# Mutating an antibody against glycine cleavage system H protein

The target is the H protein of Hyalella azteca, the lipoyl carrier of the glycine cleavage system.

Target sequence: GRKFSDKHEWVEVSGSSGKIGITNYAQDALGDIVYAQLPELDSEFSQGDECGALESVKAASELYCPVSGRVTEVNSAAEDQPSLINKSCYDEGWLFKVELTKPEELDGLMDETAYKNFVRSLTDS

The binder is an antibody Fv.

Starting sequence: VH: EVHLVESGGALVKPGGSLKLSCAASGFTFSKRLSSWVRQTPDKRLEWVATIDPSGDGTYYPDSVKGQFTISRDNAKNTLYLQMSSLKSEDTAMYYCSILIRLALLYWGQGTSVTVSS VL: DVLMTQTPLSLPVSLGDQASISCKSSQSLQNYLGTNLLEWYLQKPGQSPKLLVYKASKLESGVPDRFSGSGSGTDFTLKISRVEAEDLGTYYCFQSLYLPPAFGGGTKLEIK

Predicted starting complex, target first:
């Protein structure tokens, strides 16, 4: 299952690799994304570091790396056609992959149930 | 080094038309949101148009909707503003600007449009 | 539309003074992450505007650290700790969260 941050990003782990994207809440809040600044290959981040940005006409947001790691892959399809992130934020619209350097950090992220409750608390206000 | 150079400003009579250009270099113009911003003689700044990277999405305030048309030619790295039915209220310095994180990071030096009899 | 109100309209200072400029918005400028999409620009005489501060408090590259931005939601402040001659000009706040994006009316920083 995916792990989630309070910055509305998800991590899907396979072995020592983490695939990272944004949630449906985030893509909906941004509206139609027209530009994605994804991190460069081999960049290293600590959990919570600003690692990129997504922009629409209506909004902009930072990307905050949800786990510590080194970037191993960047989704060129999402860079070339950022609307893919809106259309398929949990699947084809992933953003980048990291080699995890501190996998214990996953324990501090929300599971799907906790994230759904977190989002509900924001929208009920 | 980023450069934005506006051109095409002129003195025109009310009811006239004018097309402004902005030549861009030093960054990937085709991937960025771009805007025109004008500064009226009283020094107020007013956003007048934004265009998305593809050129398909265009946005205007009500004050110029139907009067101005923003467009772009990504092959030429050029932004345009077609202005019609010009009024004295359209007298301003017109700047092109490039948005990074929705901030107007890169600005040209402006081109002056004067609408007067 | 979001209304942006800047005060004061004119701010006479002596060199070396602290200066403080206020910008208030009619709606919160926080995005869904809580980031304040509020910028400050300086236009020096005869020049185009230049970005000083983005995200309410982050200095653009090359901007001296005597500038600081603060505030959240609807109330924002730009401070200059010790005004230098190169700081003179007109300051504008700008919101970029909502269409139409909008500038404040400007604050002219000038010598007494």
């Amino acid at each position: 299952g995916r792990k989630f941050s309070d910055k509305h990003e998800w991590v899907e782990v396979s072995g020592s690799s983490g695939k990272i994207g944004i949630t449906n809440y985030a893509q909906d809040a941004l509206g139609d994304i027209v530009y994605a600044q994804l991190p460069e290959l081999d960049s290293e981040f600590s959990q919570g570091d600003e690692c990129g940005a997504l922009e629409s006409v209506k909004a902009a947001s930072e990307l905050y790396c949800p786990v510590s790691g080194r970037v191993t892959e960047v989704n060129s399809a999402a860079e070339d056609q950022p609307s893919l992130i809106n259309k398929s934020c949990y699947d084809e619209g992933w953003l980048f992959k990291v080699e995890l350097t501190k996998p214990e950090e996953l324990d501090g992220l929300m599971d799907e149930t906790a994230y759904k409750n977190f989002v509900r608390s924001l929208t009920d206000s | 080094e980023v450069h934005l150079v506006e051109s095409g400003g002129a003195l025109v009579k009310p009811g006239g038309s004018l097309k402004l250009s902005c030549a861009a270099s030093g960054f990937t113009f085709s991937k960025r949101l771009s805007s025109w911003v004008r500064q009226t003689p009283d020094k107020r700044l007013e956003w007048v148009a934004t265009i998305d990277p593809s050129g398909d999405g265009t946005y205007y305030p009500d004050s110029v909707k139907g009067q101005f048309t923003i467009s772009r030619d990504n092959a030429k790295n050029t932004l345009y503003l077609q202005m019609s039915s010009l009024k004295s209220e359209d007298t301003a310095m017109y700047y092109c600007s490039i948005l990074i994180r929705l901030a107007l990071l890169y600005w040209g030096q402006g081109t002056s449009v004067t609408v007067s009899s | 539309d979001v209304l942006m109100t800047q005060t004061p309209l004119s701010l006479p200072v002596s060199l070396g003074d602290q200066a403080s400029i206020s910008c208030k918005s009619s709606q919160s400028l926080q995005n869904y992450l809580g980031t304040n999409l509020l910028e400050w620009y300086l236009q020096k005489p005869g020049q185009s505007p230049k970005l000083l501060v983005y995200k309410a408090s982050k200095l653009e590259s090359g901007v001296p650290d005597r500038f600081s931005g603060s505030g959240s939601g609807t109330d924002f402040t730009l401070k200059i700790s010790r005004v230098e001659a190169e700081d003179l000009g007109t300051y504008y706040c700008f919101q970029s969260l909502y269409l139409p994006p909008a500038f404040g009316g400007g604050t002219k920083l000038e010598i007494k």

The site combines hydrophobic strand residues such as Val34 and Tyr35, the acids Glu50, Glu55 and Glu62, a loop from Val57 to Ala59, and a helix bearing Ala26, Ala29 and Leu30. Target residues have no prefix, while H: and L: mark the antibody's heavy and light chains, each numbered sequentially. Every round is compared with the parent sequence, the best design so far. All structures and outcomes are computed, and none has been checked by experiment.

## Round 1

What does H:p.Arg32Asn/H:p.Leu102Glu do in CDR-H1 and CDR-H3?

Result: The pair is predicted to be severely damaging. H:Arg32 forms a salt bridge with Glu55 and a hydrogen bond with Tyr35, whereas asparagine only grazes the target. Glutamate at H:102 trades contact with Ala59 and Ala60 for Ala53 and a hydrogen bond to the Ser61 backbone, but lies near Glu55 and Glu62. Both the lost bridge and charge repulsion may contribute.

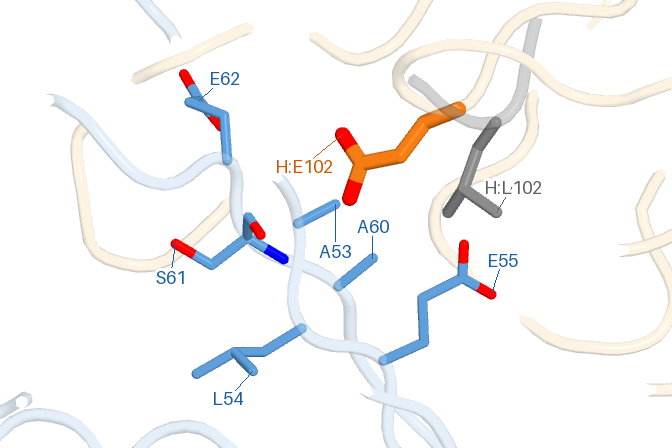
H:p.Leu102Glu near Glu55, Ser61 and Glu62, with the old binder overlaid on the new pose, the old side chain gray, the new one orange and target residues blue. Only one of the repeated predictions is pictured each time, with dashes for its possible hydrogen bonds; some don't hold up in repeat predictions, and the text doesn't count them.

## Round 2

How does H:p.Asp52Leu fare in CDR-H2?

Result: It is predicted to be advantageous and becomes the parent sequence. Aspartate hardly reaches Val34, while leucine rests against it, plausibly a better match for a nonpolar surface. The pose also shifts: H:Leu33 and H:Pro53 replace H:Lys31 and H:Arg32 against Tyr35, and H:Arg32 pairs with Glu40.

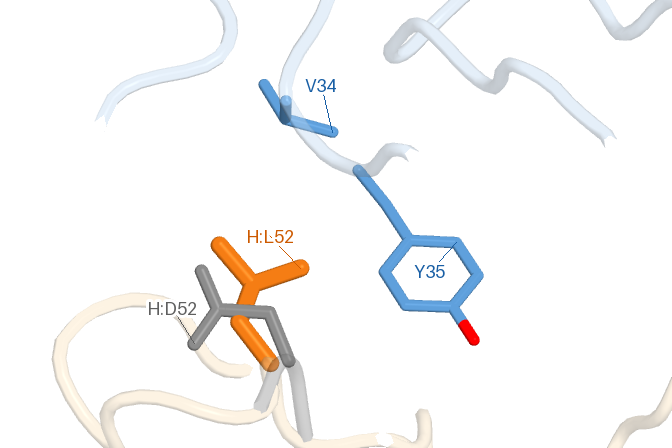
H:p.Asp52Leu beside Val34 and Tyr35, with the old binder overlaid on the new pose.

## Round 3

What follows from H:p.Leu102Trp/L:p.Tyr32Val, enlarging a CDR-H3 residue and shrinking one in CDR-L1?

Result: This design scores far below the parent sequence. L:Tyr32 spans His8, Ala26, Ala29 and Leu30 and hydrogen-bonds to Ser61; valine reaches only Ala29. Tryptophan keeps most of the H:Leu102 contacts but loses Glu62, and the H:Arg32 bridge to Glu40 disappears. The missing tyrosine ring is a likely cause, though neither mutation is tested alone.

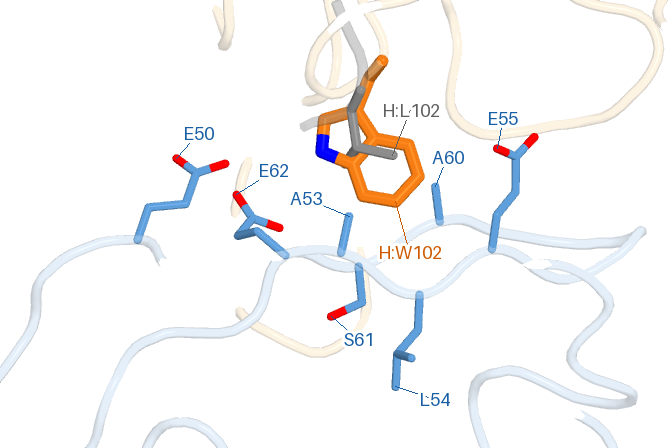
H:p.Leu102Trp among Ala53, Glu55, Ala60, Ser61 and Glu62.

## Round 4

What happens when H:p.Arg101Gly removes a CDR-H3 side chain?

Result: The mutation is predicted to be tolerated, and the parent sequence stays. Arginine lies along Glu50, Cys51 and Gly52 and hydrogen-bonds to the Glu50 backbone. Glycine gives that up but keeps the main-chain hydrogen bond to Gln37, suggesting that the side chain adds little.

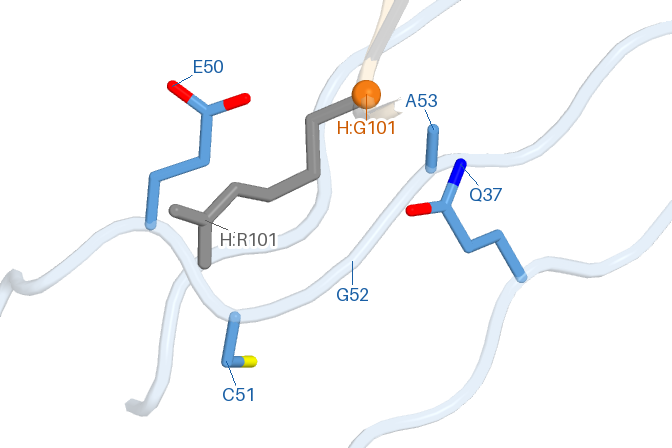
H:p.Arg101Gly near Gln37, Glu50, Cys51 and Gly52.

## Round 5

Where does L:p.Thr35Arg/L:p.Lys55Gly, in CDR-L1 and CDR-L2, take the design?

Result: It is expected to reduce affinity sharply. L:Thr35 hydrogen-bonds to Glu62, but arginine bonds to Tyr64 instead. Glycine forfeits the L:Lys55 salt bridge with Glu50 and its contacts with Glu62 and Tyr64. L:Asn31 also loses its hydrogen bond to Glu62, so the pair seems to dismantle a polar network.

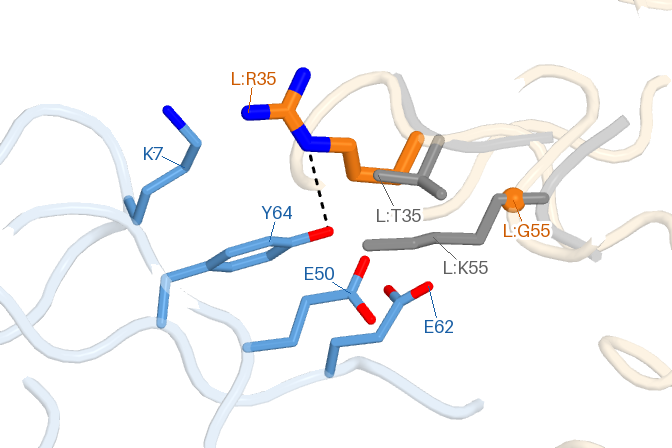
L:p.Thr35Arg/L:p.Lys55Gly near Glu50, Glu62 and Tyr64.

## Round 6

What about L:p.Thr35Lys by itself?

Result: Lysine is expected to hurt. It still touches Glu62, but loses threonine's hydrogen bond and forms no salt bridge. A short, well-placed hydroxyl apparently serves this acid better than a long, flexible cation.

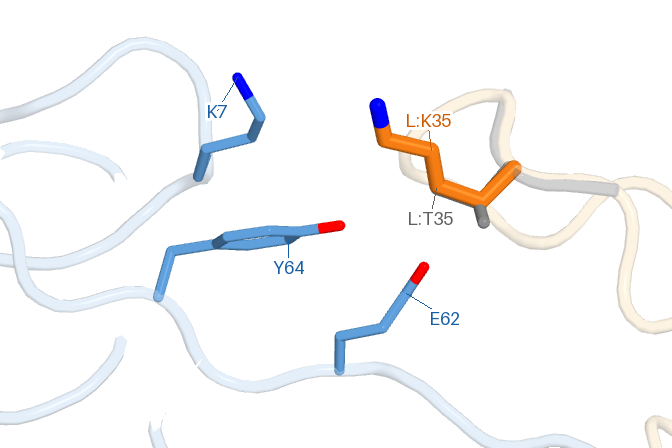
L:p.Thr35Lys near Lys7, Glu62 and Tyr64.

## Round 7

How do two earlier mutations behave together as H:p.Arg101Gly/L:p.Thr35Lys?

Result: The combination scores far below the parent sequence. H:101 again keeps only its main-chain bond to Gln37, and L:35 again loses its hydrogen bond to Glu62. L:Lys55 gains a salt bridge to Glu62, yet the drop exceeds that of the lysine mutation alone. The contacts do not explain why.

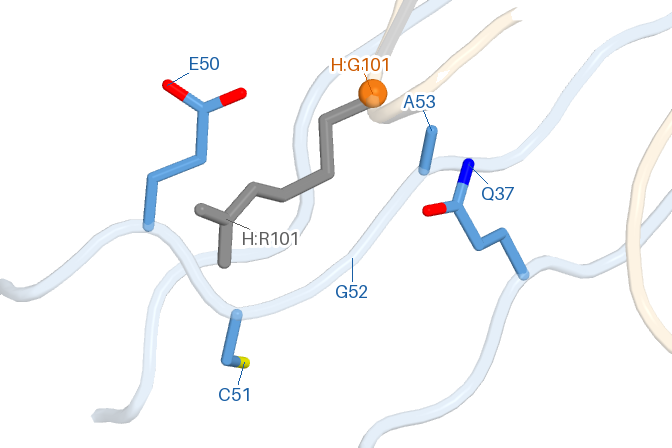
H:p.Arg101Gly beside Gln37 and Glu50 through Ala53.

## Round 8

What does H:p.Arg32Pro/H:p.Leu33Glu do in CDR-H1?

Result: The pair is predicted to be damaging. Proline cannot replace arginine's salt bridge with Glu40. Glutamate still meets Tyr35, as leucine does, but brings negative charge close to Glu55. Hydrogen bonds from H:Arg101 to Gln37 and from L:Tyr32 to Ser61 also vanish, so the cost may extend beyond this loop.

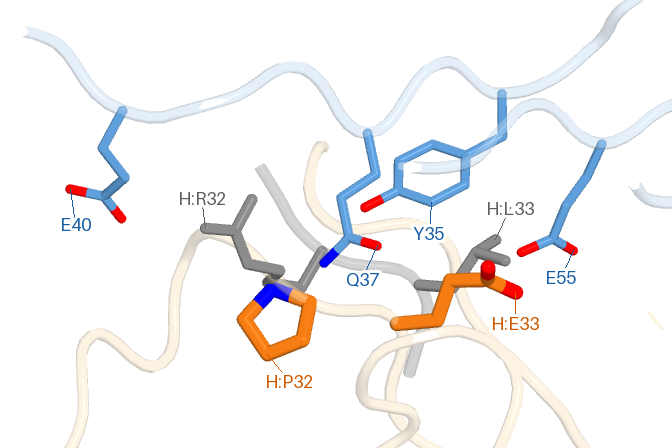
H:p.Arg32Pro/H:p.Leu33Glu near Tyr35, Glu40 and Glu55.

## Round 9

How does H:p.Leu52Thr/L:p.Tyr98Asn, in CDR-H2 and CDR-L3, compare?

Result: Affinity is expected to fall. Threonine only brushes Val34, where leucine sits snugly, and H:Pro53 leaves Tyr35. At L:98, both tyrosine and asparagine make only faint contact with Lys58. Lost hydrophobic contact at H:52 is the likelier explanation, although the pairing leaves that unproven.

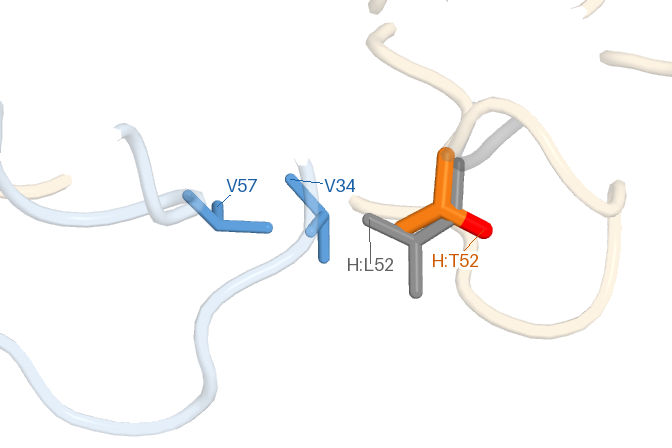
H:p.Leu52Thr near Val34 and Val57, with the old binder overlaid on the new pose.

## Round 10

What comes of placing two aromatic rings in CDR-H3 with H:p.Ile100Phe/H:p.Arg101Tyr?

Result: The design scores below the parent sequence. Phenylalanine, like isoleucine, scarcely meets Gln37. Tyrosine keeps the main-chain bond to Gln37 and lies against Gln37, Cys51 and Gly52, but loses Glu50. Since glycine loses Glu50 without penalty, the contacts offer no clear explanation.

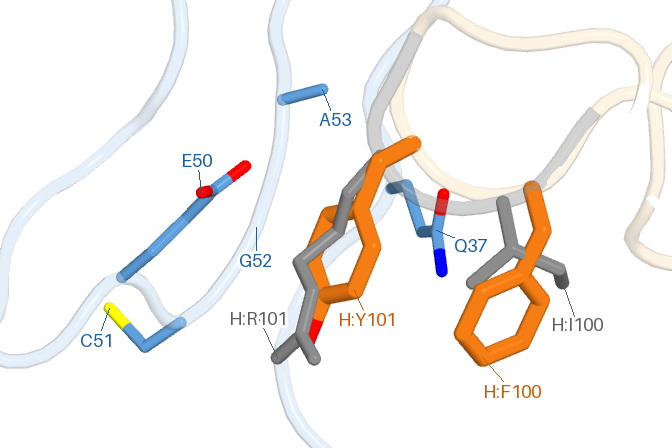
H:p.Ile100Phe/H:p.Arg101Tyr near Gln37, Glu50, Cys51 and Gly52.

## Round 11

What is the effect of H:p.Leu99Arg/L:p.Tyr98Gln in CDR-H3 and CDR-L3?

Result: The pair is expected to enhance affinity and becomes the parent sequence. Leucine at H:99 is only loosely near the target, whereas arginine lies against Glu55 and forms a salt bridge. Glutamine settles against Lys58, and L:Leu99 gains a backbone-to-backbone hydrogen bond with Val57. Charge pairing is a plausible benefit, but either mutation may contribute.

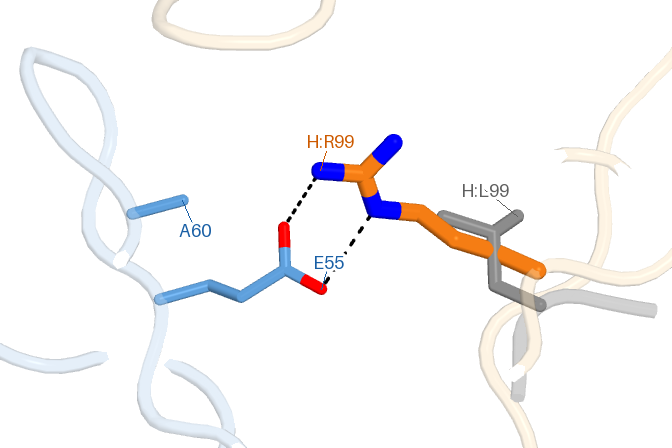
H:p.Leu99Arg near Glu55 and Ala60.

## Round 12

How does CDR-H1 respond to H:p.Leu33Gly?

Result: Glycine is predicted to be damaging. Leucine's contact with Tyr35 all but disappears, and H:Arg99 and H:Leu102 fit less closely against Glu55 and Glu62, respectively. H:Arg32 gains a hydrogen bond to Gln37, apparently too little to offset the missing nonpolar bulk.

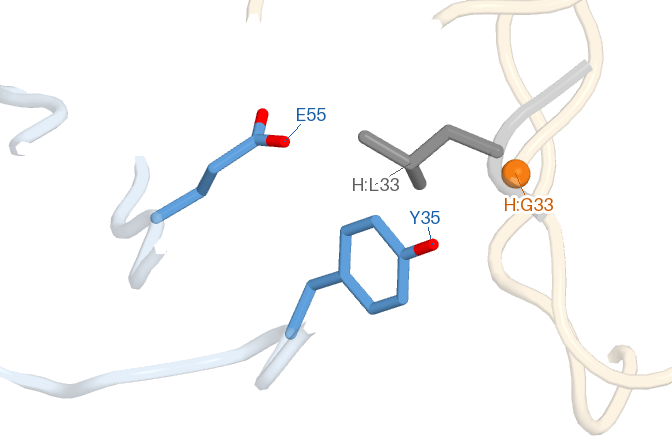
H:p.Leu33Gly near Tyr35 and Glu55.

## Round 13

What changes with H:p.Arg99Lys in CDR-H3?

Result: The design scores level with the parent sequence, which is kept. Lysine preserves both the close contact and the salt bridge with Glu55, suggesting that either long cation suits this position.

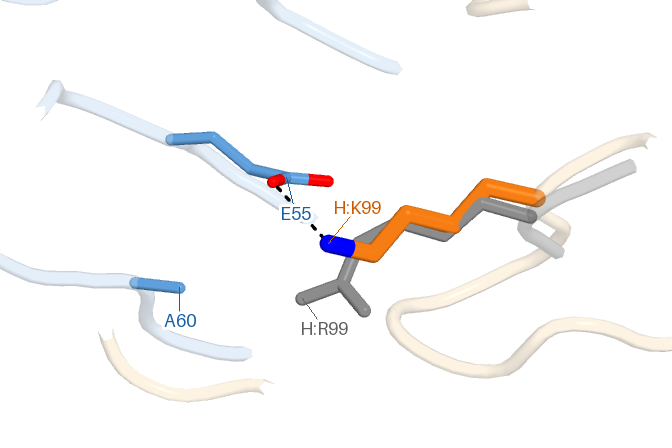
H:p.Arg99Lys near Glu55 and Ala60.

## Round 14

What about the same exchange two residues along, H:p.Arg101Lys?

Result: Lysine is predicted to be tolerated, without displacing the parent sequence. Arginine's contacts with Gln37, Glu50 and Cys51 give way to no stable contact at all. Even the main-chain bond to Gln37 therefore seems dispensable.

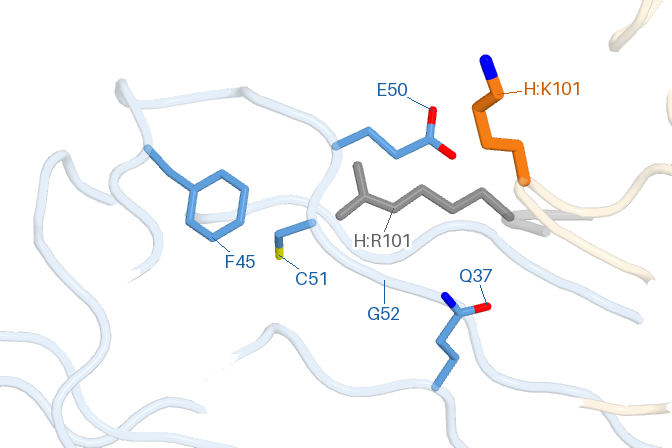
H:p.Arg101Lys near Gln37, Glu50 and Cys51.

## Round 15

How does L:p.Leu33Trp fare in CDR-L1?

Result: It is expected to hurt substantially. Leucine touches Lys7, Glu62 and Tyr64. Tryptophan hydrogen-bonds to the Lys7 backbone but leaves Glu62 and Tyr64 for His8, Ala26 and Ser61. Neighboring L:Tyr32 loses its close fit against Ala26, Leu30 and Ser61 and turns to Tyr25. The larger ring appears to crowd the tyrosine out of place.

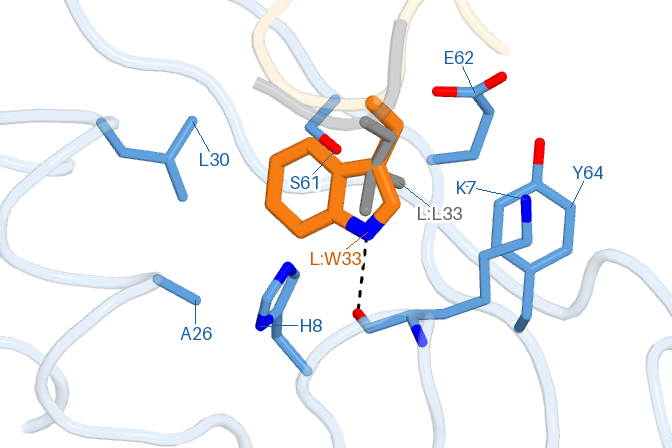
L:p.Leu33Trp among Lys7, His8, Ala26, Ser61, Glu62 and Tyr64.

## Round 16

What does a small polar residue do in CDR-H3 with H:p.Arg101Ser?

Result: Predicted affinity is essentially unchanged, and the parent sequence stays. Serine retains the main-chain bond to Gln37 while losing Glu50 and Cys51. As with glycine and lysine, the arginine's contacts seem to matter little.

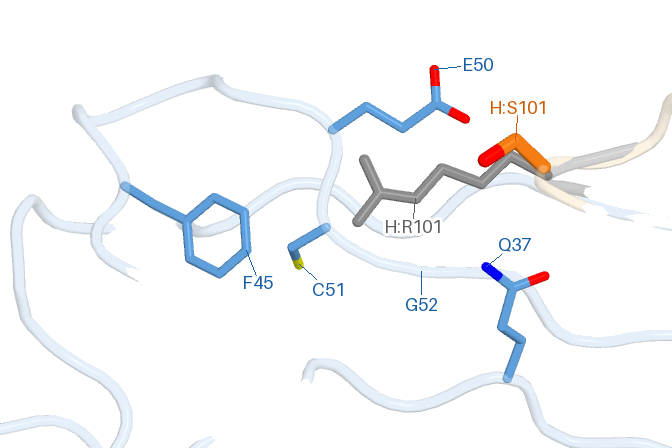
H:p.Arg101Ser near Gln37, Glu50 and Cys51.

## Round 17

What follows when H:p.Leu33His/H:p.Leu52Gln puts polar residues in CDR-H1 and CDR-H2?

Result: The pair scores below the parent sequence. Histidine maintains contact with Tyr35, while glutamine exchanges leucine's hydrophobic contact with Val34 for a hydrogen bond to its backbone. This patch probably prefers nonpolar partners, though the two effects cannot be separated.

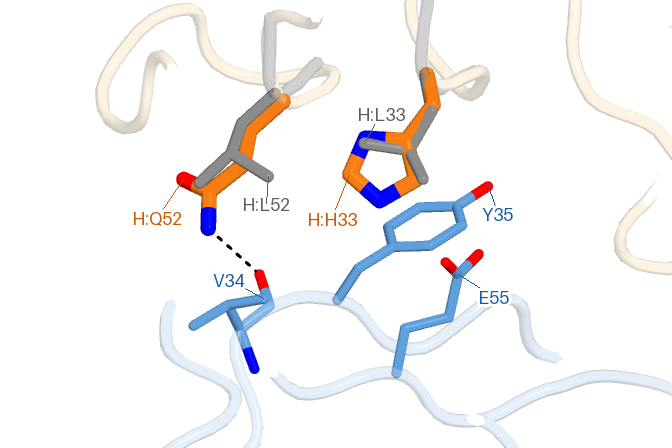
H:p.Leu33His/H:p.Leu52Gln near Val34, Tyr35 and Glu55.

## The final design

The best design comes from round 11 and carries H:p.Asp52Leu/H:p.Leu99Arg/L:p.Tyr98Gln. It scores far above the starting antibody, and its interface is predicted with confidence.

Final sequence: VH: EVHLVESGGALVKPGGSLKLSCAASGFTFSKRLSSWVRQTPDKRLEWVATILPSGDGTYYPDSVKGQFTISRDNAKNTLYLQMSSLKSEDTAMYYCSIRIRLALLYWGQGTSVTVSS VL: DVLMTQTPLSLPVSLGDQASISCKSSQSLQNYLGTNLLEWYLQKPGQSPKLLVYKASKLESGVPDRFSGSGSGTDFTLKISRVEAEDLGTYYCFQSLQLPPAFGGGTKLEIK

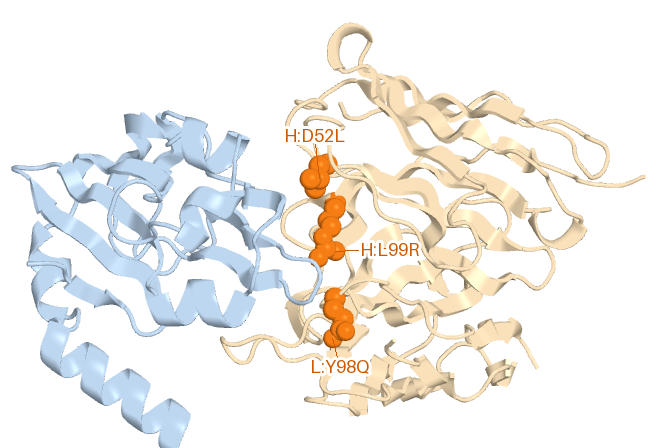
The final complex, with the target pale blue, the binder pale orange and side chains that differ from the start as orange spheres.

## What this target wants

The predictions favor hydrophobic side chains over Val34 and Tyr35, supplied by leucines at H:52 and H:33. They favor arginine or lysine at H:99 opposite Glu55, although arginine's benefit is seen only alongside L:Gln98, which meets Lys58. Leucine at H:102 covers the surface between Ala53 and Glu62, while H:101 accepts glycine, serine or lysine as single mutations.

On the light chain, the favored arrangement keeps the L:Tyr32 ring against the helix and Ser61, a leucine-sized neighbor at L:33, the L:Thr35 hydroxyl on Glu62, and L:Lys55 paired with Glu50. The support is most direct for L:33 and L:35, which are each mutated alone.

The predictions disfavor small or polar replacements at the Val34 and Tyr35 patch, acidic side chains near Glu55 and Glu62, tryptophan beside L:Tyr32, and long cations at L:35. Positive charge is favored on this acidic surface where it can reach a partner without displacing a useful hydrogen bond.